# Fitting a nanobody to a mixed protein surface

How can a binder grip a surface where greasy side chains lie among charged and polar ones? At this site, lysine-rich helices sit beside a strand whose backbone can form hydrogen bonds, so a partner must reconcile shape, charge and hydrogen bonding. The target is a putative plasmid stability protein from Cyanophyceae, possibly a single domain of it, and the binder is a nanobody.

Target sequence: MSYSVFLAPAAERQLKKLPNKVKAQIVPILKTLTDDPHPSGSAKLKGAEDLWKIRKGAYRVIYQIQDKKLTILVVNIAHRRDVYKDKS

Starting nanobody: QVQLQESGGGLVQPGGSLRLSCAASGLGAFINGSGWYRQAPGKERELVASISMGDTTKYAESVEGRFTISRDNVKNTLYLQMNSLKPEDTAMYYCRDFFSGSWGQGTQVTVSS

Predicted structure:
Amino acid sequence: MSYSVFLAPAAERQLKKLPNKVKAQIVPILKTLTDDPHPSGSAKLKGAEDLWKIRKGAYRVIYQIQDKKLTILVVNIAHRRDVYKDKS
Amino acid sequence: QVQLQESGGGLVQPGGSLRLSCAASGLGAFINGSGWYRQAPGKERELVASISMGDTTKYAESVEGRFTISRDNVKNTLYLQMNSLKPEDTAMYYCRDFFSGSWGQGTQVTVSS
Repeated sequence: MSYSVFLAPAAERQLKKLPNKVKAQIVPILKTLTDDPHPSGSAKLKGAEDLWKIRKGAYRVIYQIQDKKLTILVVNIAHRRDVYKDKS
Repeated sequence: QVQLQESGGGLVQPGGSLRLSCAASGLGAFINGSGWYRQAPGKERELVASISMGDTTKYAESVEGRFTISRDNVKNTLYLQMNSLKPEDTAMYYCRDFFSGSWGQGTQVTVSS
């Protein structure tokens, strides 16, 4: 079953700001989510409904799975340190 | 930088078909979706069809059932198959990458007997 994947405005801005070398590593991961919402290295965020994270190097991708809509919303793409500051 | 190149426009009789192509280059092209727009003389540019990264499509009411948007992930190319063309489909057609906001230069479609 295939999911529609969208980037929230914050995640889109964050992706645009990444160095090209890092962006080249993150973009394929986002494309993979269409067919595999739980790829290798993914983990559920404790205490948050339907939020997941994927680690790639020093960076984290935070995304929400909306199973009823077959939709994944990428909410945050940031350096590992900055991800834990998120207040929604 | 995302760059887009449209092709496939031309002159066709009513009832005919055309297939538009939009080749994209640049990191992240189409990652947040893409679409085809058109602009007829004296009218505002309008969305014709869009497709998400997960292949969810949407169509303007005026073209639904006649036009099909699709994407080739290997070639990083967006397509618009236009069937049952009408004179009112005459317009300049533009490809847009929703991630970068980039537009192609456009390809003219003219439907005339």

Every structure and binding change here is a computed prediction, unconfirmed by measurement. Residues are numbered sequentially along each chain, without an antibody numbering scheme. Each round makes one swap in the nanobody's binding loops (CDRs) and compares it with the reference, the best design so far.

## Round 1: position 53, CDR2

Does histidine in place of Met53 reduce affinity for the target? Yes, predicted affinity falls sharply. Methionine rests against the target's Val5, Leu30 and Lys31, whereas the variant has no reliable modelled placement, and so no new contacts to inspect. A polar ring probably suits this largely greasy patch poorly.

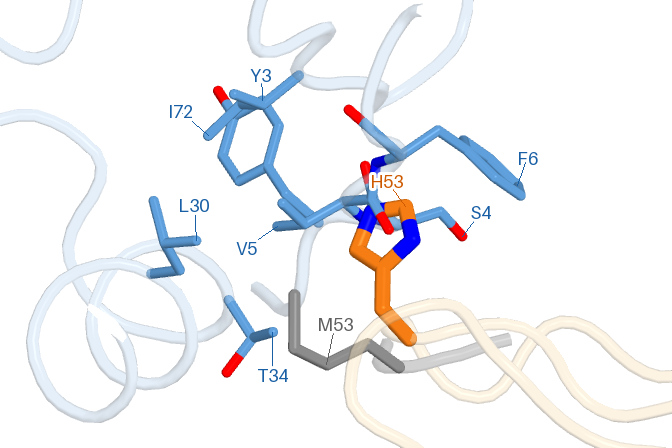
Histidine in place of Met53 (new side chain orange, old gray), overlaid on the earlier pose near the target's Val5, Leu30 and Thr34 (blue). In every panel, a dashed line is a polar contact in that particular model; the discussion ignores those that don't recur across predictions.

## Round 2: position 27, CDR1

Is the variant with threonine in place of Leu27 going to bind worse? Yes, far worse by prediction. Leucine lies against the target's helical Asn20, Lys23 and Ala24. Threonine, shorter and more polar, may cover too little of that surface, and the variant finds no dependable fit.

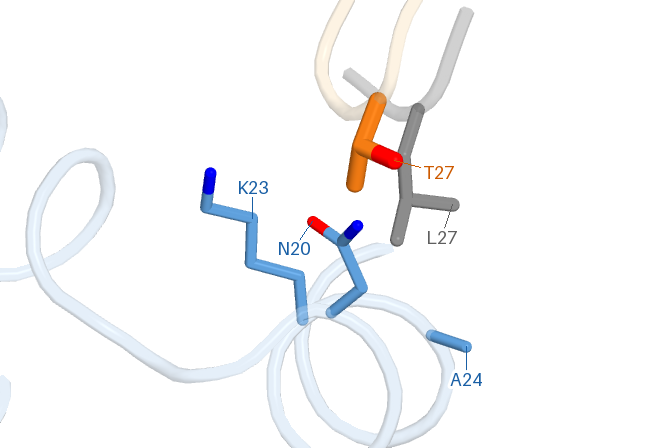
Threonine in place of Leu27, beside the target's Asn20, Lys23 and Ala24.

## Round 3: position 31, CDR1

Is binding increased, decreased or unchanged with tyrosine in place of Ile31? Greatly decreased, the prediction says. Isoleucine nestles against the target's Leu30 and Lys31, while the tyrosine variant cannot be placed with confidence. A broad ring may be the wrong shape for this spot.

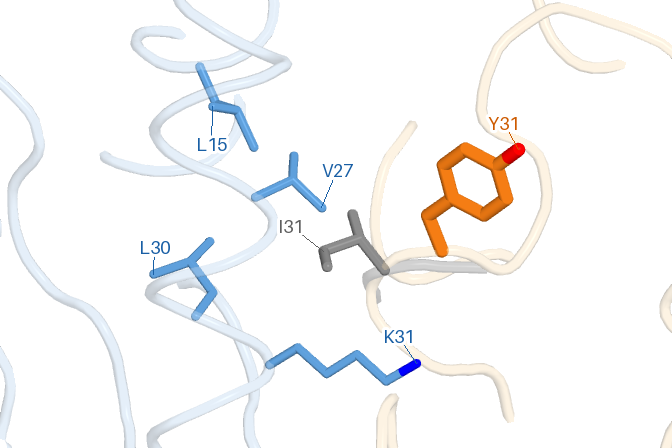
Tyrosine in place of Ile31, with the target's Leu15, Val27, Leu30 and Lys31.

## Round 4: position 99, CDR3

Would asparagine in place of Phe99 bind better or worse than the reference? Much worse, as modelled. Phenylalanine presses against the target's Glu12, Leu15 and Lys16, and its backbone hydrogen-bonds to Lys16. The variant's position is unresolved, plausibly because a small amide cannot replace the ring's nonpolar face.

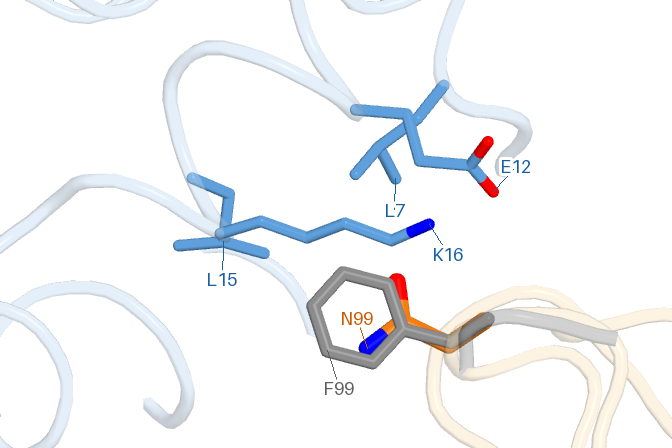
Asparagine in place of Phe99, overlaid on the earlier pose near the target's Glu12, Leu15 and Lys16.

## Round 5: position 99, CDR3

How does leucine in place of Phe99 affect recognition of the target? Predicted recognition suffers badly. Leucine stays hydrophobic, yet no trustworthy complex emerges. Covering the target's Leu15 and the carbon stems of Glu12 and Lys16 may take the ring's size and flatness too.

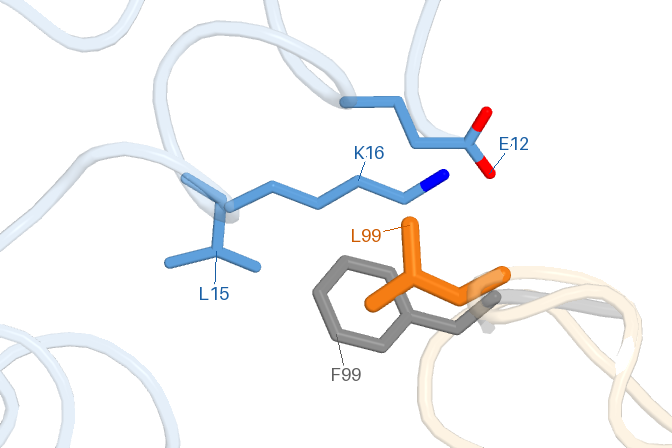
Leucine in place of Phe99, overlaid on the earlier pose near the target's Glu12, Leu15 and Lys16.

## Round 6: position 54, CDR2

Gain, loss or no change from phenylalanine in place of Gly54? A large predicted loss. Glycine only grazes the target's Ser2, Tyr3, Ser4, Val5 and Thr34, and the variant has no settled placement. Light contact need not mean spare room: the loop may pass too close to admit a side chain.

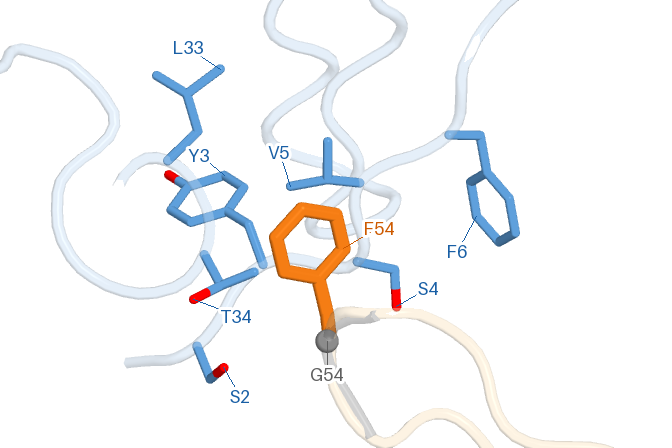
Phenylalanine in place of Gly54, overlaid on the earlier pose near the target's Ser2, Tyr3, Ser4, Val5 and Thr34.

## Round 7: position 32, CDR1

Does aspartate in place of Asn32 lower affinity? Yes, computed affinity drops steeply. Asparagine touches the target's Leu7 and hydrogen-bonds to its backbone and to Glu12. Aspartate has nearly the same shape but trades the donor group for a negative charge near that glutamate, which may explain why no credible complex results.

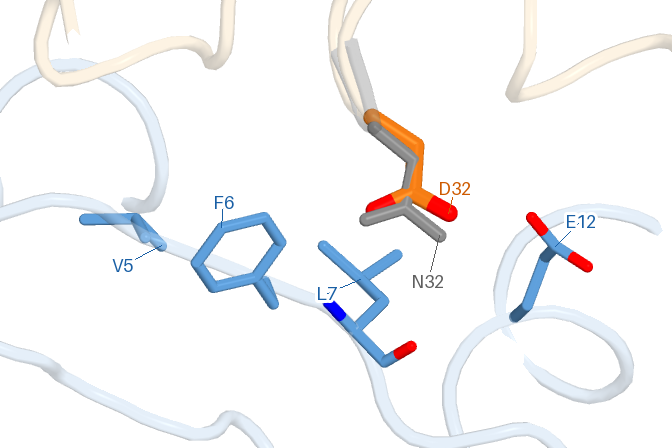
Aspartate in place of Asn32, overlaid on the earlier pose near the target's Leu7 and Glu12.

## Round 8: position 32, CDR1

Will the variant with proline in place of Asn32 bind worse? Yes, it is expected to bind far worse. Proline's side chain cannot reproduce the hydrogen bonds to the target's Leu7 and Glu12, and its ring may also distort the loop. How the variant would sit remains uncertain.

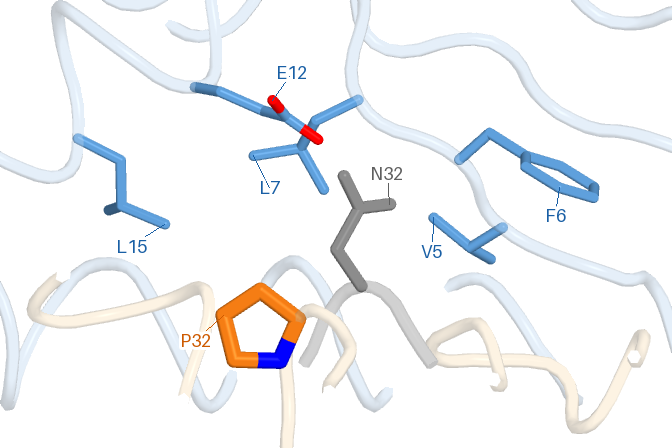
Proline in place of Asn32, with the target's Val5, Phe6, Leu7, Glu12 and Leu15.

## Round 9: position 32, CDR1

Does histidine in place of Asn32 increase binding, decrease it or leave it unchanged? Predicted binding decreases greatly, with no reliable fit. Histidine can donate and accept hydrogen bonds, so reaching the target's Leu7 backbone and Glu12 seems to depend on the compact amide's particular geometry.

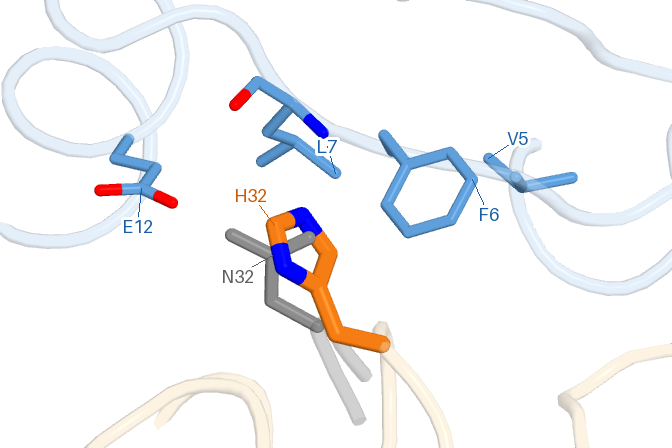
Histidine in place of Asn32, with the target's Val5, Phe6, Leu7 and Glu12.

## Round 10: position 27, CDR1

Would histidine in place of Leu27 bind better or worse than the reference? Far worse, by prediction, and without a dependable placement. Histidine is larger than threonine but fares poorly too, suggesting that the target's Asn20, Lys23 and Ala24 favor a nonpolar partner despite their polar groups.

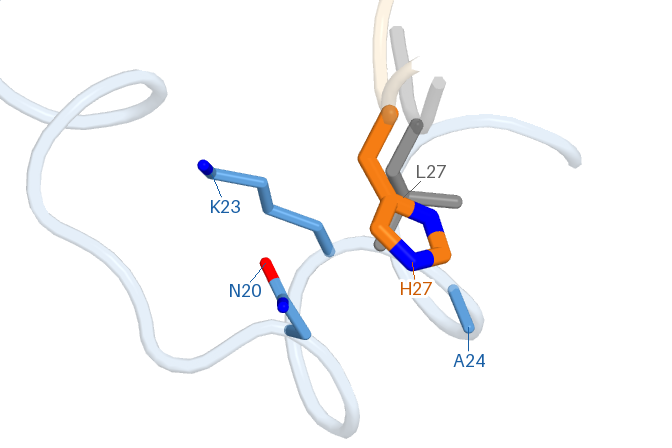
Histidine in place of Leu27, beside the target's Asn20, Lys23 and Ala24.

## Round 11: position 99, CDR3

What does glutamate in place of Phe99 do to recognition? Modelled recognition suffers heavily, leaving the complex unresolved. Glutamate could in principle pair with the target's Lys16, but Glu12 is also close. Losing the ring's cover over Leu15 and its neighbors is the likely common thread at this position.

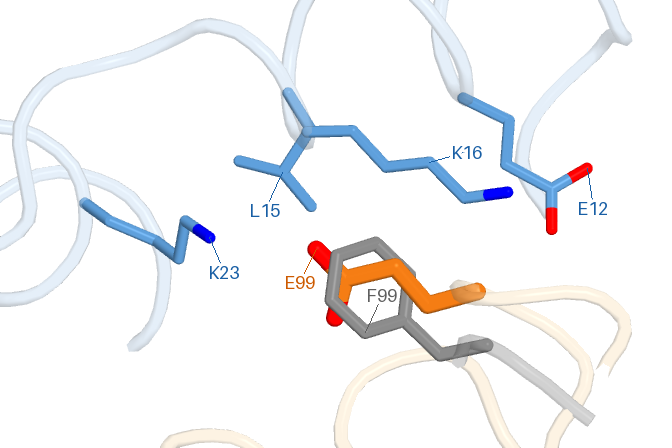
Glutamate in place of Phe99, with the target's Glu12, Leu15, Lys16 and Lys23.

## Round 12: position 53, CDR2

Gain, loss or no change from arginine in place of Met53? A large computed loss. Arginine is flexible like methionine, but would bring a charge to the target's Val5 and Leu30, close to the positive Lys31. The variant has no convincing fit, consistent with a preference for nonpolar side chains here.

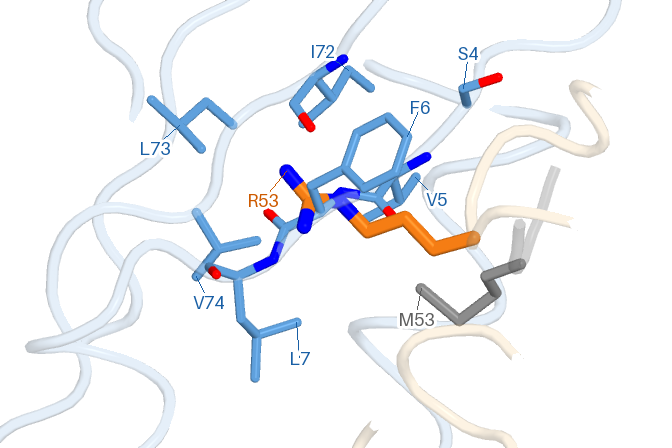
Arginine in place of Met53, overlaid on the earlier pose near the target's Val5, Leu7, Ile72 and Val74.

## Round 13: position 31, CDR1

Does leucine in place of Ile31 reduce affinity? Yes, predicted affinity falls a long way, and the variant cannot be reliably positioned. The two residues are isomers, so the fit against the target's Leu30 and Lys31 may depend on where the side chain branches. The contacts alone do not explain so large an effect.

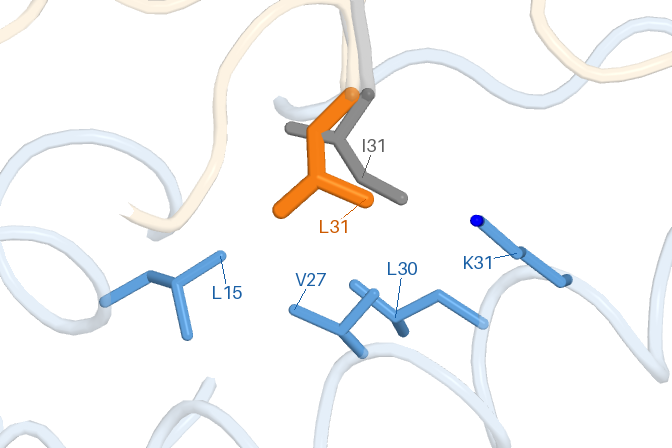
Leucine in place of Ile31, with the target's Leu15, Val27, Leu30 and Lys31.

## Round 14: position 54, CDR2

Is the variant with aspartate in place of Gly54 going to bind worse? Yes, much worse by prediction. Glycine skims the target from Ser2 to Val5, and aspartate, like phenylalanine, yields no trustworthy complex. Such different side chains faring alike suggests tight space or a backbone bend that needs glycine.

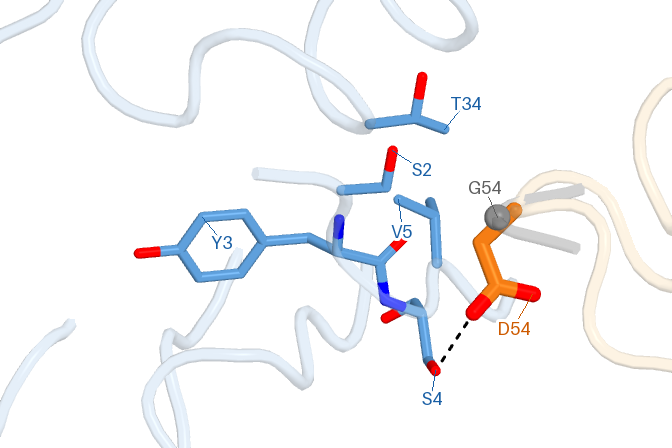
Aspartate in place of Gly54, with the target's Ser2, Tyr3, Ser4, Val5 and Thr34.

## Round 15: position 56, CDR2

Is binding increased, decreased or unchanged with arginine in place of Thr56? Increased, the prediction says. Threonine hydrogen-bonds to the target's Ser4. Arginine keeps that bond, lies against Ser4, and adds hydrogen bonds to Thr71 and the backbone of Lys69 and Leu70. Its length and donor-rich tip probably let it tie these separate stretches of the target together. This variant becomes the reference.

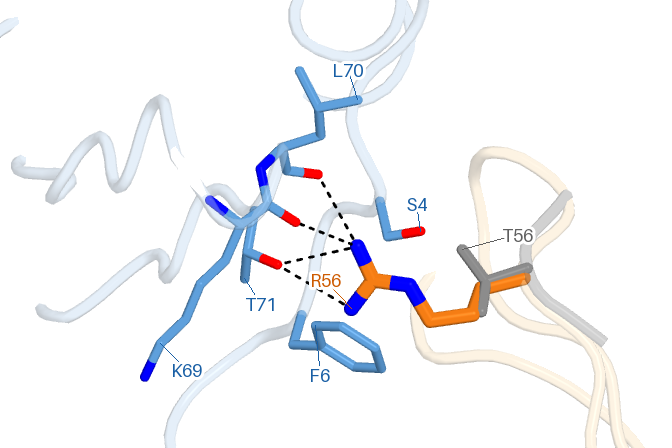
Arginine in place of Thr56, with the target's Ser4, Lys69, Leu70 and Thr71.

## Round 16: position 53, CDR2

Would leucine in place of Met53 bind better or worse than the reference, which now carries Arg56? Better, as modelled. Both residues form a backbone-to-backbone hydrogen bond with the target's Val5 and touch Val5 and Lys31, but leucine trades contact with Leu30 for Thr34. Unlike histidine and arginine it is nonpolar, and its less flexible side chain may settle more easily than methionine's. The new reference carries Leu53 and Arg56.

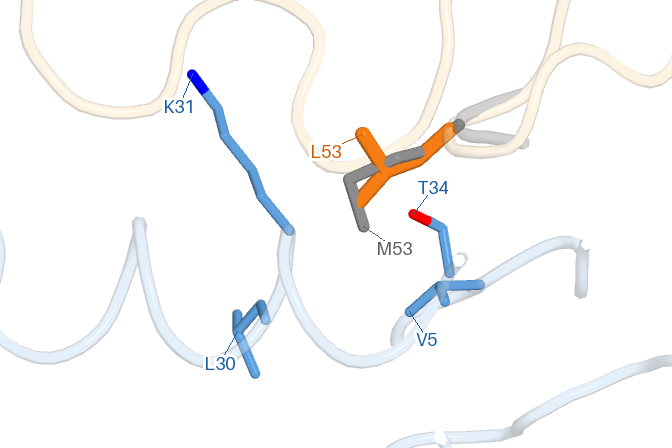
Leucine in place of Met53, with the target's Val5, Leu30, Lys31 and Thr34.

## Round 17: position 52, CDR2

How does glycine in place of Ser52 affect recognition? Predicted recognition suffers badly. Serine hydrogen-bonds to the target's Ser4 and touches Phe6. Glycine has no side chain for either job and may loosen the loop, which could explain the variant's uncertain placement.

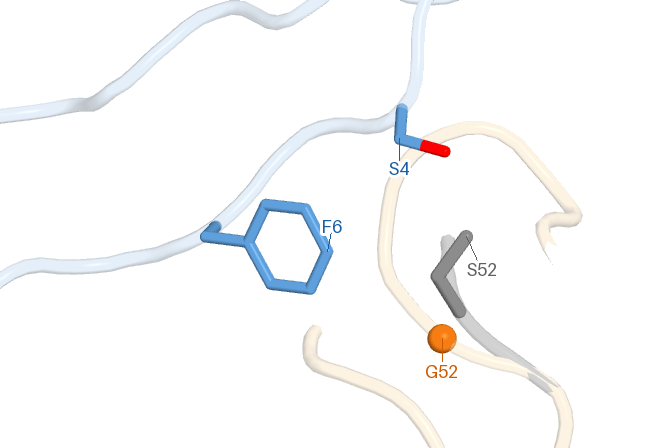
Glycine in place of Ser52, overlaid on the earlier pose near the target's Ser4 and Phe6.

## Round 18: position 99, CDR3

Gain, loss or no change from valine in place of Phe99? A large predicted loss, with no dependable fit. Valine is smaller even than leucine and probably cannot span the target's Glu12, Leu15 and Lys16 as the ring does.

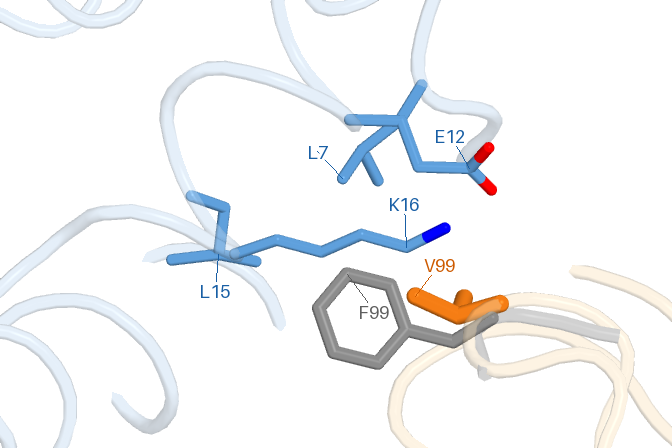
Valine in place of Phe99, overlaid on the earlier pose near the target's Glu12, Leu15 and Lys16.

## Round 19: position 31, CDR1

Does methionine in place of Ile31 reduce affinity? Yes, computed affinity decreases. Methionine keeps the contacts with the target's Leu30 and Lys31 and adds Val27. Elsewhere, the binder's Phe99 gains contact with the target's Leu7, while the binder's Leu53 loses touch with Lys31 and Thr34. Isoleucine's shape may hold the surrounding interface in better alignment, so the reference stays.

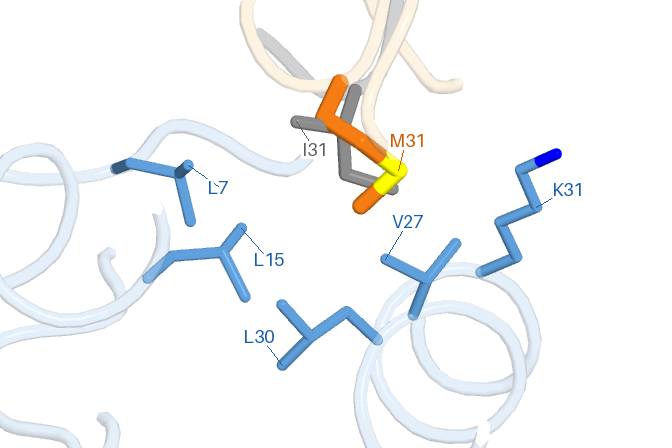
Methionine in place of Ile31, with the target's Leu7, Leu15, Val27, Leu30 and Lys31.

## What this target wants from a binder

The best design comes from round 16, with arginine in place of Thr56 and leucine in place of Met53. It is predicted to bind far better than the starting nanobody, with a confidently modelled interface.

Final nanobody: QVQLQESGGGLVQPGGSLRLSCAASGLGAFINGSGWYRQAPGKERELVASISLGDRTKYAESVEGRFTISRDNVKNTLYLQMNSLKPEDTAMYYCRDFFSGSWGQGTQVTVSS

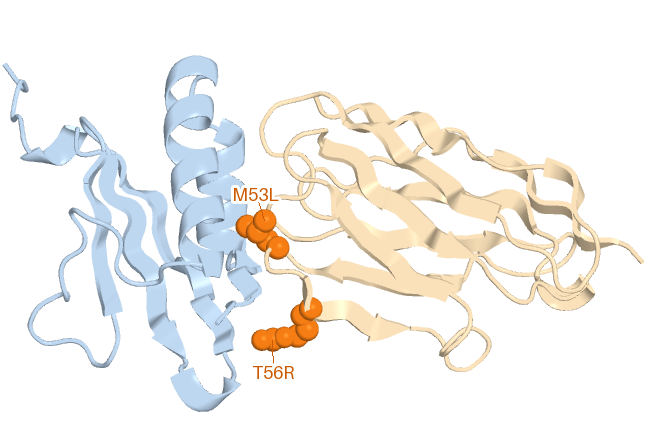
The whole final complex, with the target pale blue, the binder pale orange and the changed side chains, Leu53 and Arg56, as orange spheres.

Along the target's helices, the predictions favor nonpolar side chains of particular shapes. The binder's Leu27 covers Asn20, Lys23 and Ala24, its Ile31 meets Leu30 and Lys31, and its aromatic Phe99 spans Glu12, Leu15 and Lys16. Its Leu53 bridges the strand's Val5 and the helix's Lys31 and Thr34.

Along the strands, they favor well-placed hydrogen bonds. The binder's Asn32 links the Leu7 backbone with nearby Glu12, its Ser52 holds Ser4, and its long Arg56 reaches from Ser4 to Lys69, Leu70 and Thr71. The backbone at binder position 53 pairs with the target's Val5, and glycine is favored next door at 54.

The predictions advise against polar or charged replacements at binder positions 27, 53 and 99, smaller aliphatic residues at 99, adding a side chain at 54 and removing the one at 52. Even close look-alikes, such as leucine at 31 or aspartate at 32, are predicted to cost a great deal of binding.